A surface rich in lysine, aspartate and polar amides poses an awkward chemical problem. Its side chains are comfortable in water, so a binder has to repay the cost of drying them with well-placed hydrogen bonds and close packing. Here that surface is a mostly helical site on a DUF5082 domain-containing protein from an Erysipelotrichaceae bacterium, and the binder is an antibody Fv.

Target sequence: MSDIFKDLEDVVSDVVKDVEKNLNKLGEKIDKESKKLDIKSQIGNHERKIRQNYTKLGKAYYNNLENNESMTQVDIIVDSIKANLKVVELLKKQLDDLD

Starting antibody: VH: QVQLQESGPGLVKPSETLSLTCTVSGGSISDYFWTWIRQPPGKGLEWIGYIDFSGFTRYNPSLKSRVTISVDTSKSQFSLKLSSVTAADTAVYYCATLGFVGDTDVYGMDVWGHGTTVTVSS VL: DIQMTQSPSSVSASVGDRVTITCRASQGINKSLAWYQQKPGKAPKLLIYAASSLQSGVPSRFSGSGSGTDFTLTISSLQPEDFATYYCQQLSSSLLTFGQGTKVEIK

Predicted starting complex, target first:
């Protein structure tokens, strides 16, 4: 039963297609290299969010150990990391396809 | 300035599927986690579930067996389906964003739709 | 599951009164708590996030405090537009549980 993974792939693919639609409105007047740069910028934004979420988990763990604070929002942070990793994977494929 | 608008049938027969759509304007569907909340007449708020921009869902355990949330990015919409409804599912249904501080911290539901009333009646 | 318990269930108050509403979490949630105001026939409105931070456009007579399990919403001088139902919500886990609500009504 891979329907859940297929559904996730379809949704992330739809997000990437929406980005492509907006790029095509600009890109009909912009060369291929400008389109590549915009995709790379989007990858960078998602990778920044991944790093920020990793940092939040690390701080949550540190404060749990040193200050007896509850670790909060862990499952939401992990969901965000997964979502950003999947989008980065699909954007990198899109970038490779332009070569 | 994200704006949300619920739509769907106001009357649903028992045992059928309740189906609602939330239309998103003024923002990208890829920027947020999207939530459904309901409120039975004279009662409190009940979280139903959320969907993130990758399509991953989490549901209230009390509803999980009957609920599906999905997203259609080409239409800037996300939807709620609740199967096998009874009179207990009569409520005002809201869609809302799940807000983030600094891209990482979830702080609350900061943008809400106006709500749509769904009555389950035979 | 994190359960959120509000008290009181309702309060009768006059304009100008100081109103205090409490919310208790069944386990520690740090400051991952939001407060909402809901007027009849309207969607809820976010007032306070992160237990004590005021949402943009919310009057300064509203304040929030607390950390861990015990939280308070205070209206320093009740105004006619503040008669509404107030909800707390935990955001420490993905289940996003609301409290049962506190109705503030005219005495």
């Amino acid at each position: 039963m891979s329907d859940i993974f297929k559904d996730l792939e379809d949704v992330v693919s739809d997000v990437v297609k929406d980005v492509e639609k907006n790029l095509n409105k600009l890109g009909e007047k912009i060369d291929k290299e400008s389109k590549k740069l915009d995709i790379k910028s989007q990858i960078g934004n998602h990778e920044r969010k991944i790093r920020q979420n990793y940092t939040k988990l690390g701080k949550a763990y540190y404060n749990n150990l040193e200050n007896n604070e509850s670790m909060t929002q862990v499952d939401i942070i992990v969901d965000s990391i997964k979502a950003n990793l999947k989008v980065v994977e699909l954007l990198k494929k899109q970038l490779d396809d332009l070569d | 300035q994200v704006q949300l608008q619920e739509s769907g049938p106001g009357l649903v027969k028992p045992s059928e599927t309740l189906s609602l759509t939330c239309t998103v304007s003024g923002g990208s569907i890829s920027d947020y986690f999207w939530t459904w909340i309901r409120q039975p007449p004279g009662k409190g708020l009940e979280w139903i579930g959320y969907i993130d921009f990758s399509g991953f869902t989490r549901y209230n355990p009390s509803l999980k067996s009957r609920v599906t949330i999905s997203v259609d990015t080409s239409k800037s919409q996300f939807s709620l389906k609740l199967s096998s409804v009874t009179a207990a599912d009569t409520a005002v249904y809201y869609c809302a964003t799940l807000g983030f501080v600094g891209d990482t911290d979830v702080y609350g539901m900061d943008v809400w739709g106006h709500g749509t009333t769904v009555t389950v009646s035979s | 599951d994190i359960q959120m318990t509000q008290s009181p269930s309702s309060v009768s108050a006059s304009v100008g009164d100081r109103v205090t509403i409490t919310c208790r979490a069944s386990q520690g949630i740090n400051k991952s708590l939001a407060w909402y105001q809901q007027k009849p026939g309207k969607a809820p409105k976010l007032l306070i996030y992160a237990a004590s931070s005021l949402q943009s456009g919310v009057p300064s007579r509203f304040s929030g405090s607390g950390s861990g399990t015990d939280f308070t919403l205070t209206i320093s001088s009740l105004q006619p537009e503040d008669f509404a139902t107030y909800y707390c919500q935990q955001l420490s886990s993905s289940l996003l549980t609301f409290g049962q609500g506190t109705k503030v009504e005219i005495k």

All structures and binding outcomes here are computed, not measured. Residues are numbered sequentially along each chain, without an antibody numbering scheme. Binder residues are labelled heavy-chain or light-chain, and each design is compared with the parent sequence, meaning the best one so far.

## Heavy-chain D105S

The verdict on heavy-chain D105S is weaker predicted binding. The mutation swaps a carboxylate in CDR-H3 for a small hydroxyl. Neither this design nor the starting antibody settles into a reliable pose, so contacts cannot explain the decline.

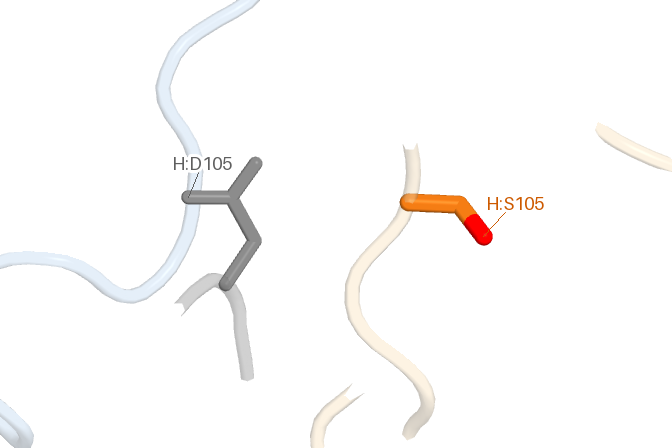
Heavy-chain D105S, with the old side chain gray and the new one orange; target residues would be blue, but none is close enough to draw. Each close-up shows one of several predicted models, with close polar atoms joined by dashes; the discussion ignores those that don't recur across predictions.

## Heavy-chain D52Y

Once heavy-chain D52Y is made, the predicted interaction is far stronger. A credible pose appears, with the new CDR-H2 tyrosine packing against target Ala83 and Asn84 and hydrogen bonding to Asn84. Tyrosine probably suits this spot because its ring can cover a small alanine while its hydroxyl serves a polar neighbor. This design becomes the parent sequence.

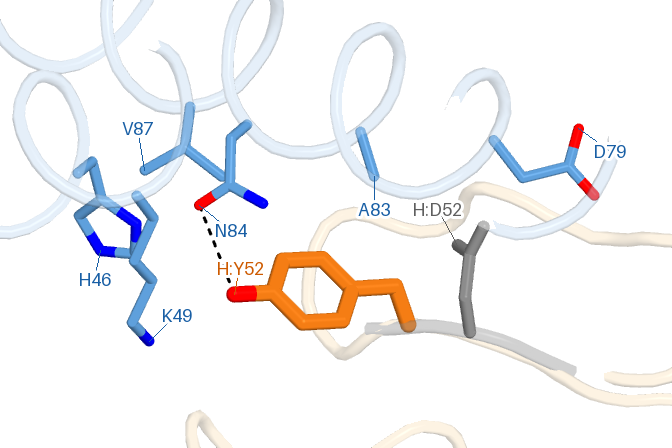
Heavy-chain D52Y among target His46, Lys49, Asp79, Ala83, Asn84 and Val87.

## Heavy-chain S30I

With heavy-chain S30I, modelled binding deteriorates. The CDR-H1 serine grazes target Lys49, whereas isoleucine finds no lasting partner, suggesting that a greasy side chain has little to offer at this polar edge. Heavy-chain Asp105 gains a salt bridge to target Lys56 but leaves Gln73, and the mutation is dropped.

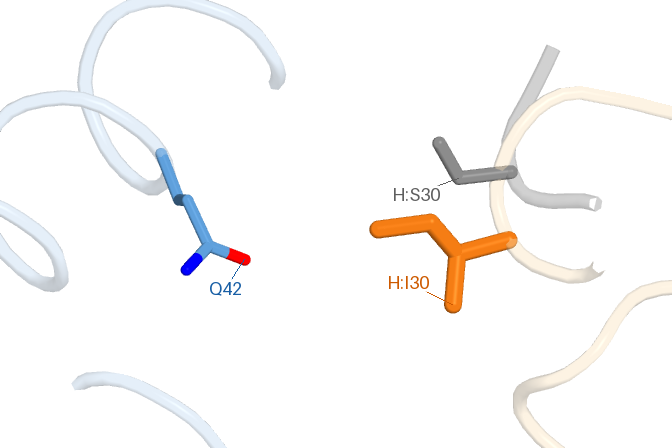
Heavy-chain S30I near target Gln42.

## Heavy-chain S54L

For heavy-chain S54L, predicted binding worsens. Serine in CDR-H2 only brushes target Ala83 and Val87, while leucine packs against Lys86 and Leu90. However, neighboring heavy-chain Phe53 loses target His46, so the extra reach may come at the expense of how the loop sits. Serine stays.

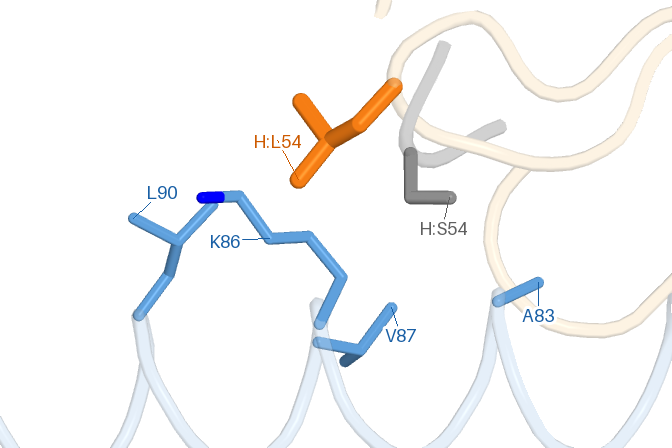
Heavy-chain S54L with target Ala83, Lys86, Val87 and Leu90.

## Heavy-chain F33Y / light-chain G28Y

The heavy-chain F33Y / light-chain G28Y design is predicted to be a much poorer binder. In the parent sequence, heavy-chain Phe33 in CDR-H1 rests on target Asp79 and Ser80, and light-chain Gly28 in CDR-L1 skims Ser70. With both tyrosines, no reliable pose remains. Either the added hydroxyl or the bulk replacing glycine could be responsible, and neither mutation is kept.

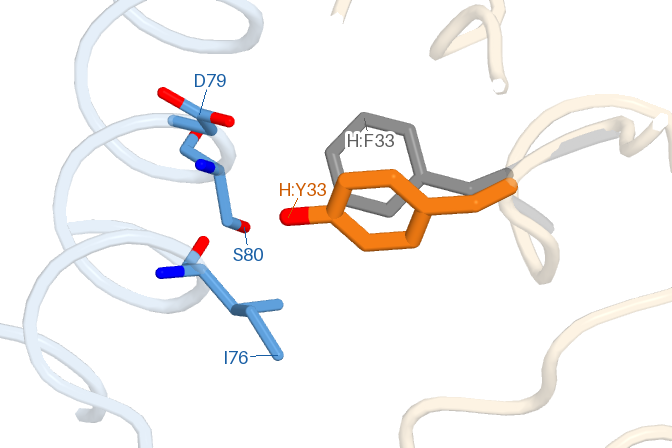
Heavy-chain F33Y overlaid on the parent pose, beside target Ile76, Asp79 and Ser80.

## Light-chain S94Q

Making light-chain S94Q undermines the computed interaction. This CDR-L3 serine hydrogen bonds to target Asp75 through both backbone and side chain. Glutamine keeps the backbone bond, but its side chain merely packs there, and heavy-chain Arg58 loses its packing against target Asp79. The short hydroxyl seems a better fit for the carboxylate, and it is retained.

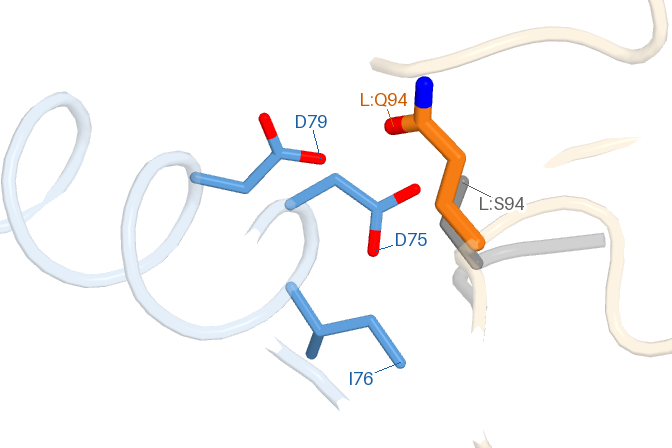
Light-chain S94Q with target Asp75, Ile76 and Asp79.

## Light-chain S93T

With light-chain S93T, predicted binding holds steady. Serine and threonine both sit at the fringe of target Asp75 and Ile76, so the extra methyl appears to have little to do. Heavy-chain Val106 picks up packing on Ile76 without a clear benefit, and the parent sequence stands.

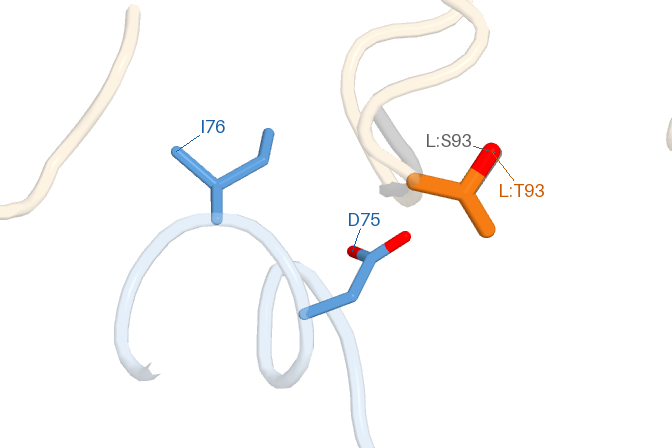
Light-chain S93T beside target Asp75 and Ile76.

## Heavy-chain F33T

For heavy-chain F33T, the prediction is reduced binding. Threonine makes no stable contact where phenylalanine covered target Asp79 and Ser80. Heavy-chain Tyr52 now packs on Ser80 and gives up both its packing and its hydrogen bond at Asn84. This suggests that the phenyl ring also helps keep the tyrosine in place, and the mutation is discarded.

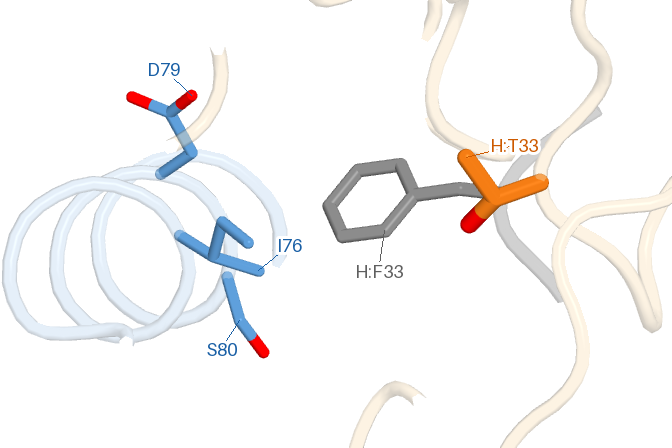
Heavy-chain F33T with target Ile76, Asp79 and Ser80.

## Heavy-chain F33L

Heavy-chain F33L is expected to give an impaired binder. Leucine is hydrophobic, yet it too fails to hold target Asp79 and Ser80, and heavy-chain Tyr52 again trades Asn84 for Ser80. Heavy-chain Phe56 also loses target Ala83. The position seems to need the reach and flat face of a ring, so phenylalanine remains.

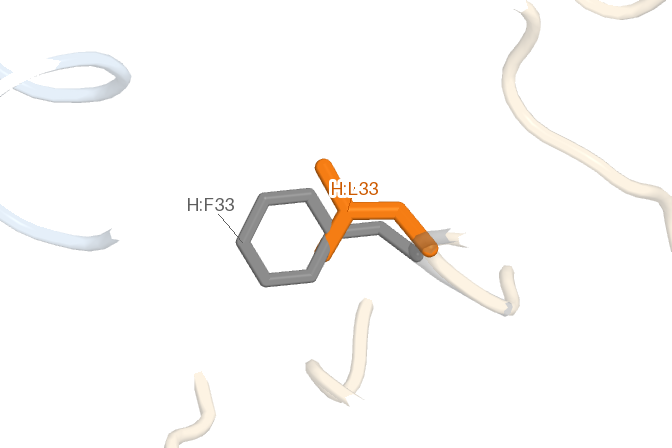
Heavy-chain F33L, with the old binder overlaid on the new pose and no target residue near enough to draw.

## Heavy-chain S30D / light-chain S92H

Once heavy-chain S30D / light-chain S92H is introduced, the modelled interaction strengthens. Where serine only grazed target Lys49, heavy-chain Asp30 makes a backbone hydrogen bond to it and packs on His46. In CDR-L3, light-chain His92 preserves serine's packing on target Thr72 and its backbone-to-backbone bond with Gln73, then adds a hydrogen bond to Thr72.

Both mutations offer polar groups to polar surroundings, which plausibly helps, though their contributions cannot be separated. Both enter the parent sequence.

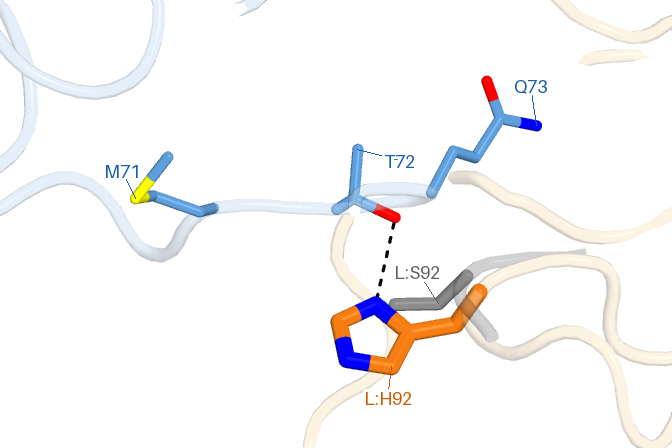
Light-chain S92H against target Met71, Thr72 and Gln73.

## Light-chain S32N

Predicted binding stays level with light-chain S32N. The CDR-L1 serine hydrogen bonds to target Thr72 and packs on Gln73, while asparagine simply packs on both. The pose shifts: heavy-chain Tyr52 and Asp105 gain hydrogen bonds to target Lys49 and Lys56, respectively, as packing on Ser80, Lys82 and Val87 is lost. Gains and losses apparently cancel, and serine is kept.

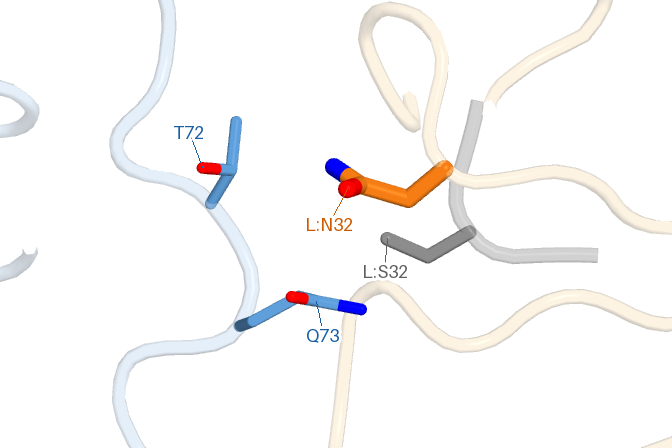
Light-chain S32N with target Thr72 and Gln73.

## Heavy-chain F100Y / D105H

For heavy-chain F100Y / D105H, both in CDR-H3, computed binding weakens. Phenylalanine packs on target Ser80, but tyrosine scarcely reaches it. Histidine, like the aspartate before it, has only marginal contact with target Lys56 and Gln73. Looser packing or the loss of negative charge near a lysine could each contribute, and the pair is set aside.

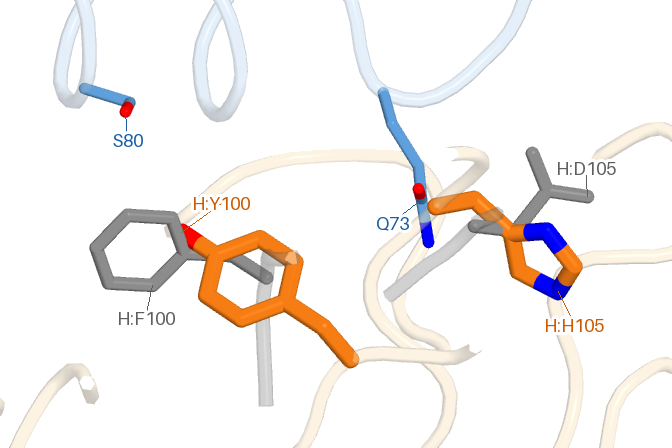
Heavy-chain F100Y / D105H, with the old binder overlaid on the new pose, near target Gln73 and Ser80.

## Heavy-chain V106T

The heavy-chain V106T design is predicted to be a greatly improved binder. Local contacts do not explain this: valine makes a backbone hydrogen bond to target Gln73, while threonine only skirts Lys56 and Gln73. Elsewhere, heavy-chain Tyr52 hydrogen bonds to target Lys49, heavy-chain Phe100 moves from Ser80 to Lys56, and the heavy-chain Asp105 backbone bonds to Lys56.

Similar rearrangements bring no gain with light-chain S32N, so they are unlikely to be the whole story. Threonine resembles valine in shape, and its hydroxyl may simply suit this polar stretch of CDR-H3 better. The mutation is carried forward.

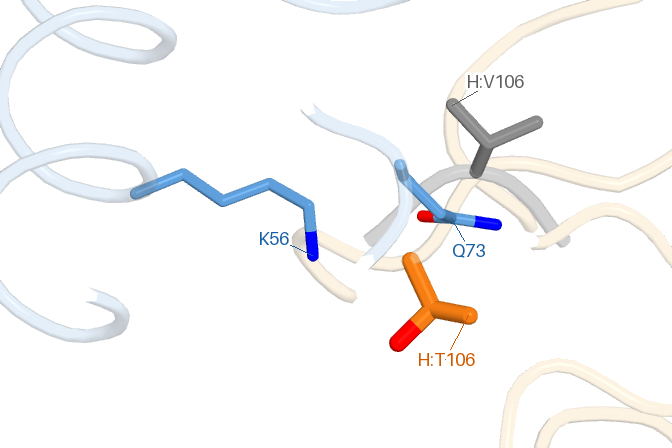
Heavy-chain V106T, with the old binder overlaid on the new pose, beside target Lys56 and Gln73.

## Heavy-chain F53W / light-chain N30S

Introducing heavy-chain F53W / light-chain N30S weakens the predicted interaction. Tryptophan in CDR-H2 packs on the same target residues as phenylalanine, His46 and Val87. Serine in CDR-L1 keeps asparagine's packing on target Thr72 but loses its hydrogen bond to the Ser70 backbone. That missing bond is a plausible cause, although the larger ring may also matter. Neither mutation is adopted.

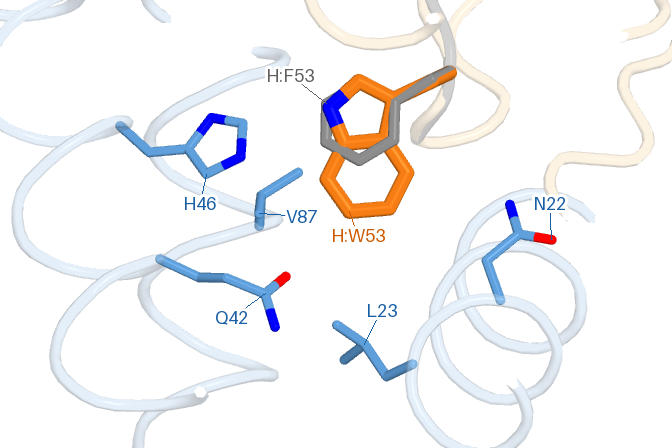
Heavy-chain F53W, with the old binder overlaid on the new pose, among target Asn22, Leu23, Gln42, His46 and Val87.

## Light-chain S93H

With light-chain S93H, modelled binding is essentially unchanged. Histidine, like serine and threonine, makes only glancing contact with target Asp75 and Ile76. The position appears tolerant because its side chain contributes so little, and the parent sequence keeps serine.

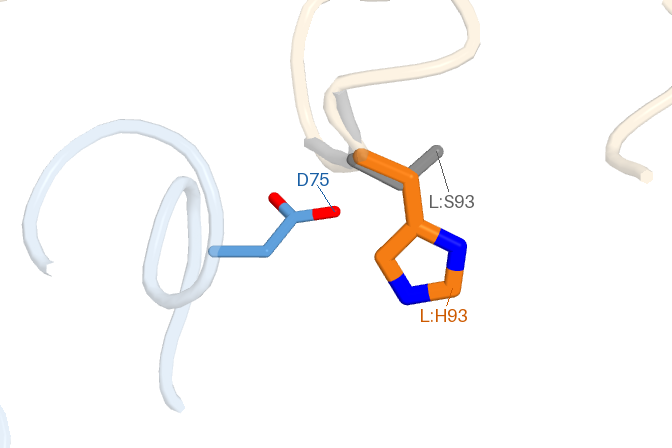
Light-chain S93H near target Asp75.

## Heavy-chain F33S

For heavy-chain F33S, predicted binding declines. Serine cannot maintain phenylalanine's contact with target Asp79 and Ser80. Heavy-chain Tyr52 takes over that patch and loses its hydrogen bonds to target Lys49 and Asn84. As with threonine and leucine, removing the ring seems to draw the tyrosine away from its polar partners, and the mutation is not kept.

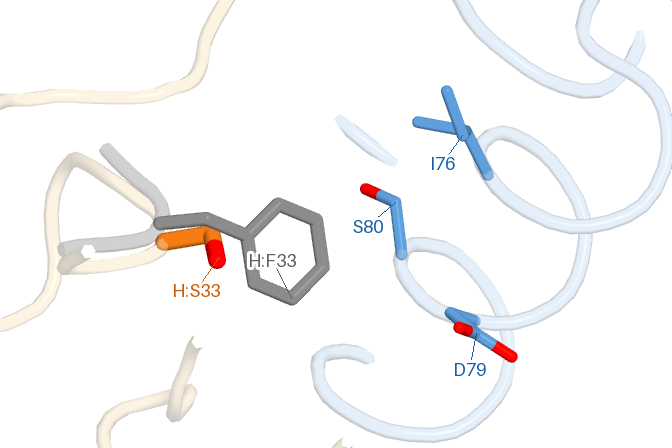
Heavy-chain F33S with target Ile76, Asp79 and Ser80.

## What this target wants

The best design combines heavy-chain S30D / D52Y / V106T with light-chain S92H. It has a confidently modelled interface and is predicted to bind far better than the starting antibody.

Final antibody: VH: QVQLQESGPGLVKPSETLSLTCTVSGGSIDDYFWTWIRQPPGKGLEWIGYIYFSGFTRYNPSLKSRVTISVDTSKSQFSLKLSSVTAADTAVYYCATLGFVGDTDTYGMDVWGHGTTVTVSS VL: DIQMTQSPSSVSASVGDRVTITCRASQGINKSLAWYQQKPGKAPKLLIYAASSLQSGVPSRFSGSGSGTDFTLTISSLQPEDFATYYCQQLHSSLLTFGQGTKVEIK

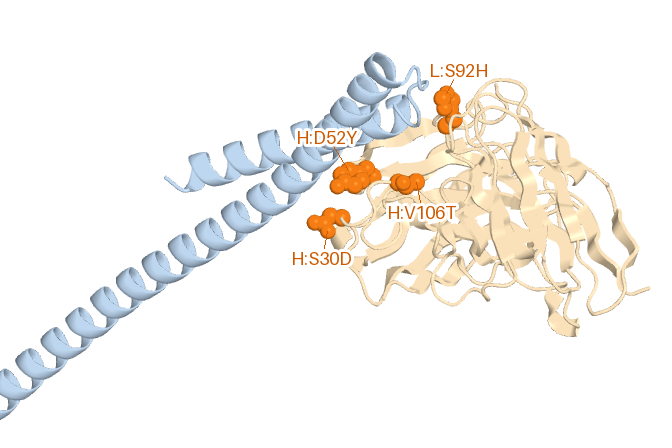
The final complex, with the target pale blue, the binder pale orange and the mutated side chains as orange spheres.

The predictions favor aromatic rings laid across the target's helices. Heavy-chain Tyr52 covers target Ala83 and Asn84 and hydrogen bonds to Lys49 and Asn84, while heavy-chain Phe33 covers Asp79 and Ser80. Heavy-chain Phe53, Phe56 and Phe100 extend the packing, and heavy-chain Tyr107 lies against target Gln73, Ile76 and Ile77 while bonding to Asn53. Target Asp79 also takes a hydrogen bond from heavy-chain Tyr50 and a salt bridge from heavy-chain Arg58, though these two residues and heavy-chain Phe56 and Tyr107 are never varied.

Around the rings, the models prefer compact polar side chains. Heavy-chain Asp30 meets target His46 and Lys49, and threonine is favored over valine at heavy-chain position 106. Light-chain Asn30, Ser32 and His92 hold the target loop from Ser70 to Gln73, and light-chain Ser94 pairs with Asp75. Light-chain position 93 accepts serine, threonine or histidine.

The predictions argue against replacing heavy-chain Phe33, putting branched hydrophobic residues at heavy-chain positions 30 and 54, or lengthening light-chain Ser94 to glutamine. They also advise caution about removing the charge at heavy-chain Asp105, and about any new contact that costs an established hydrogen bond.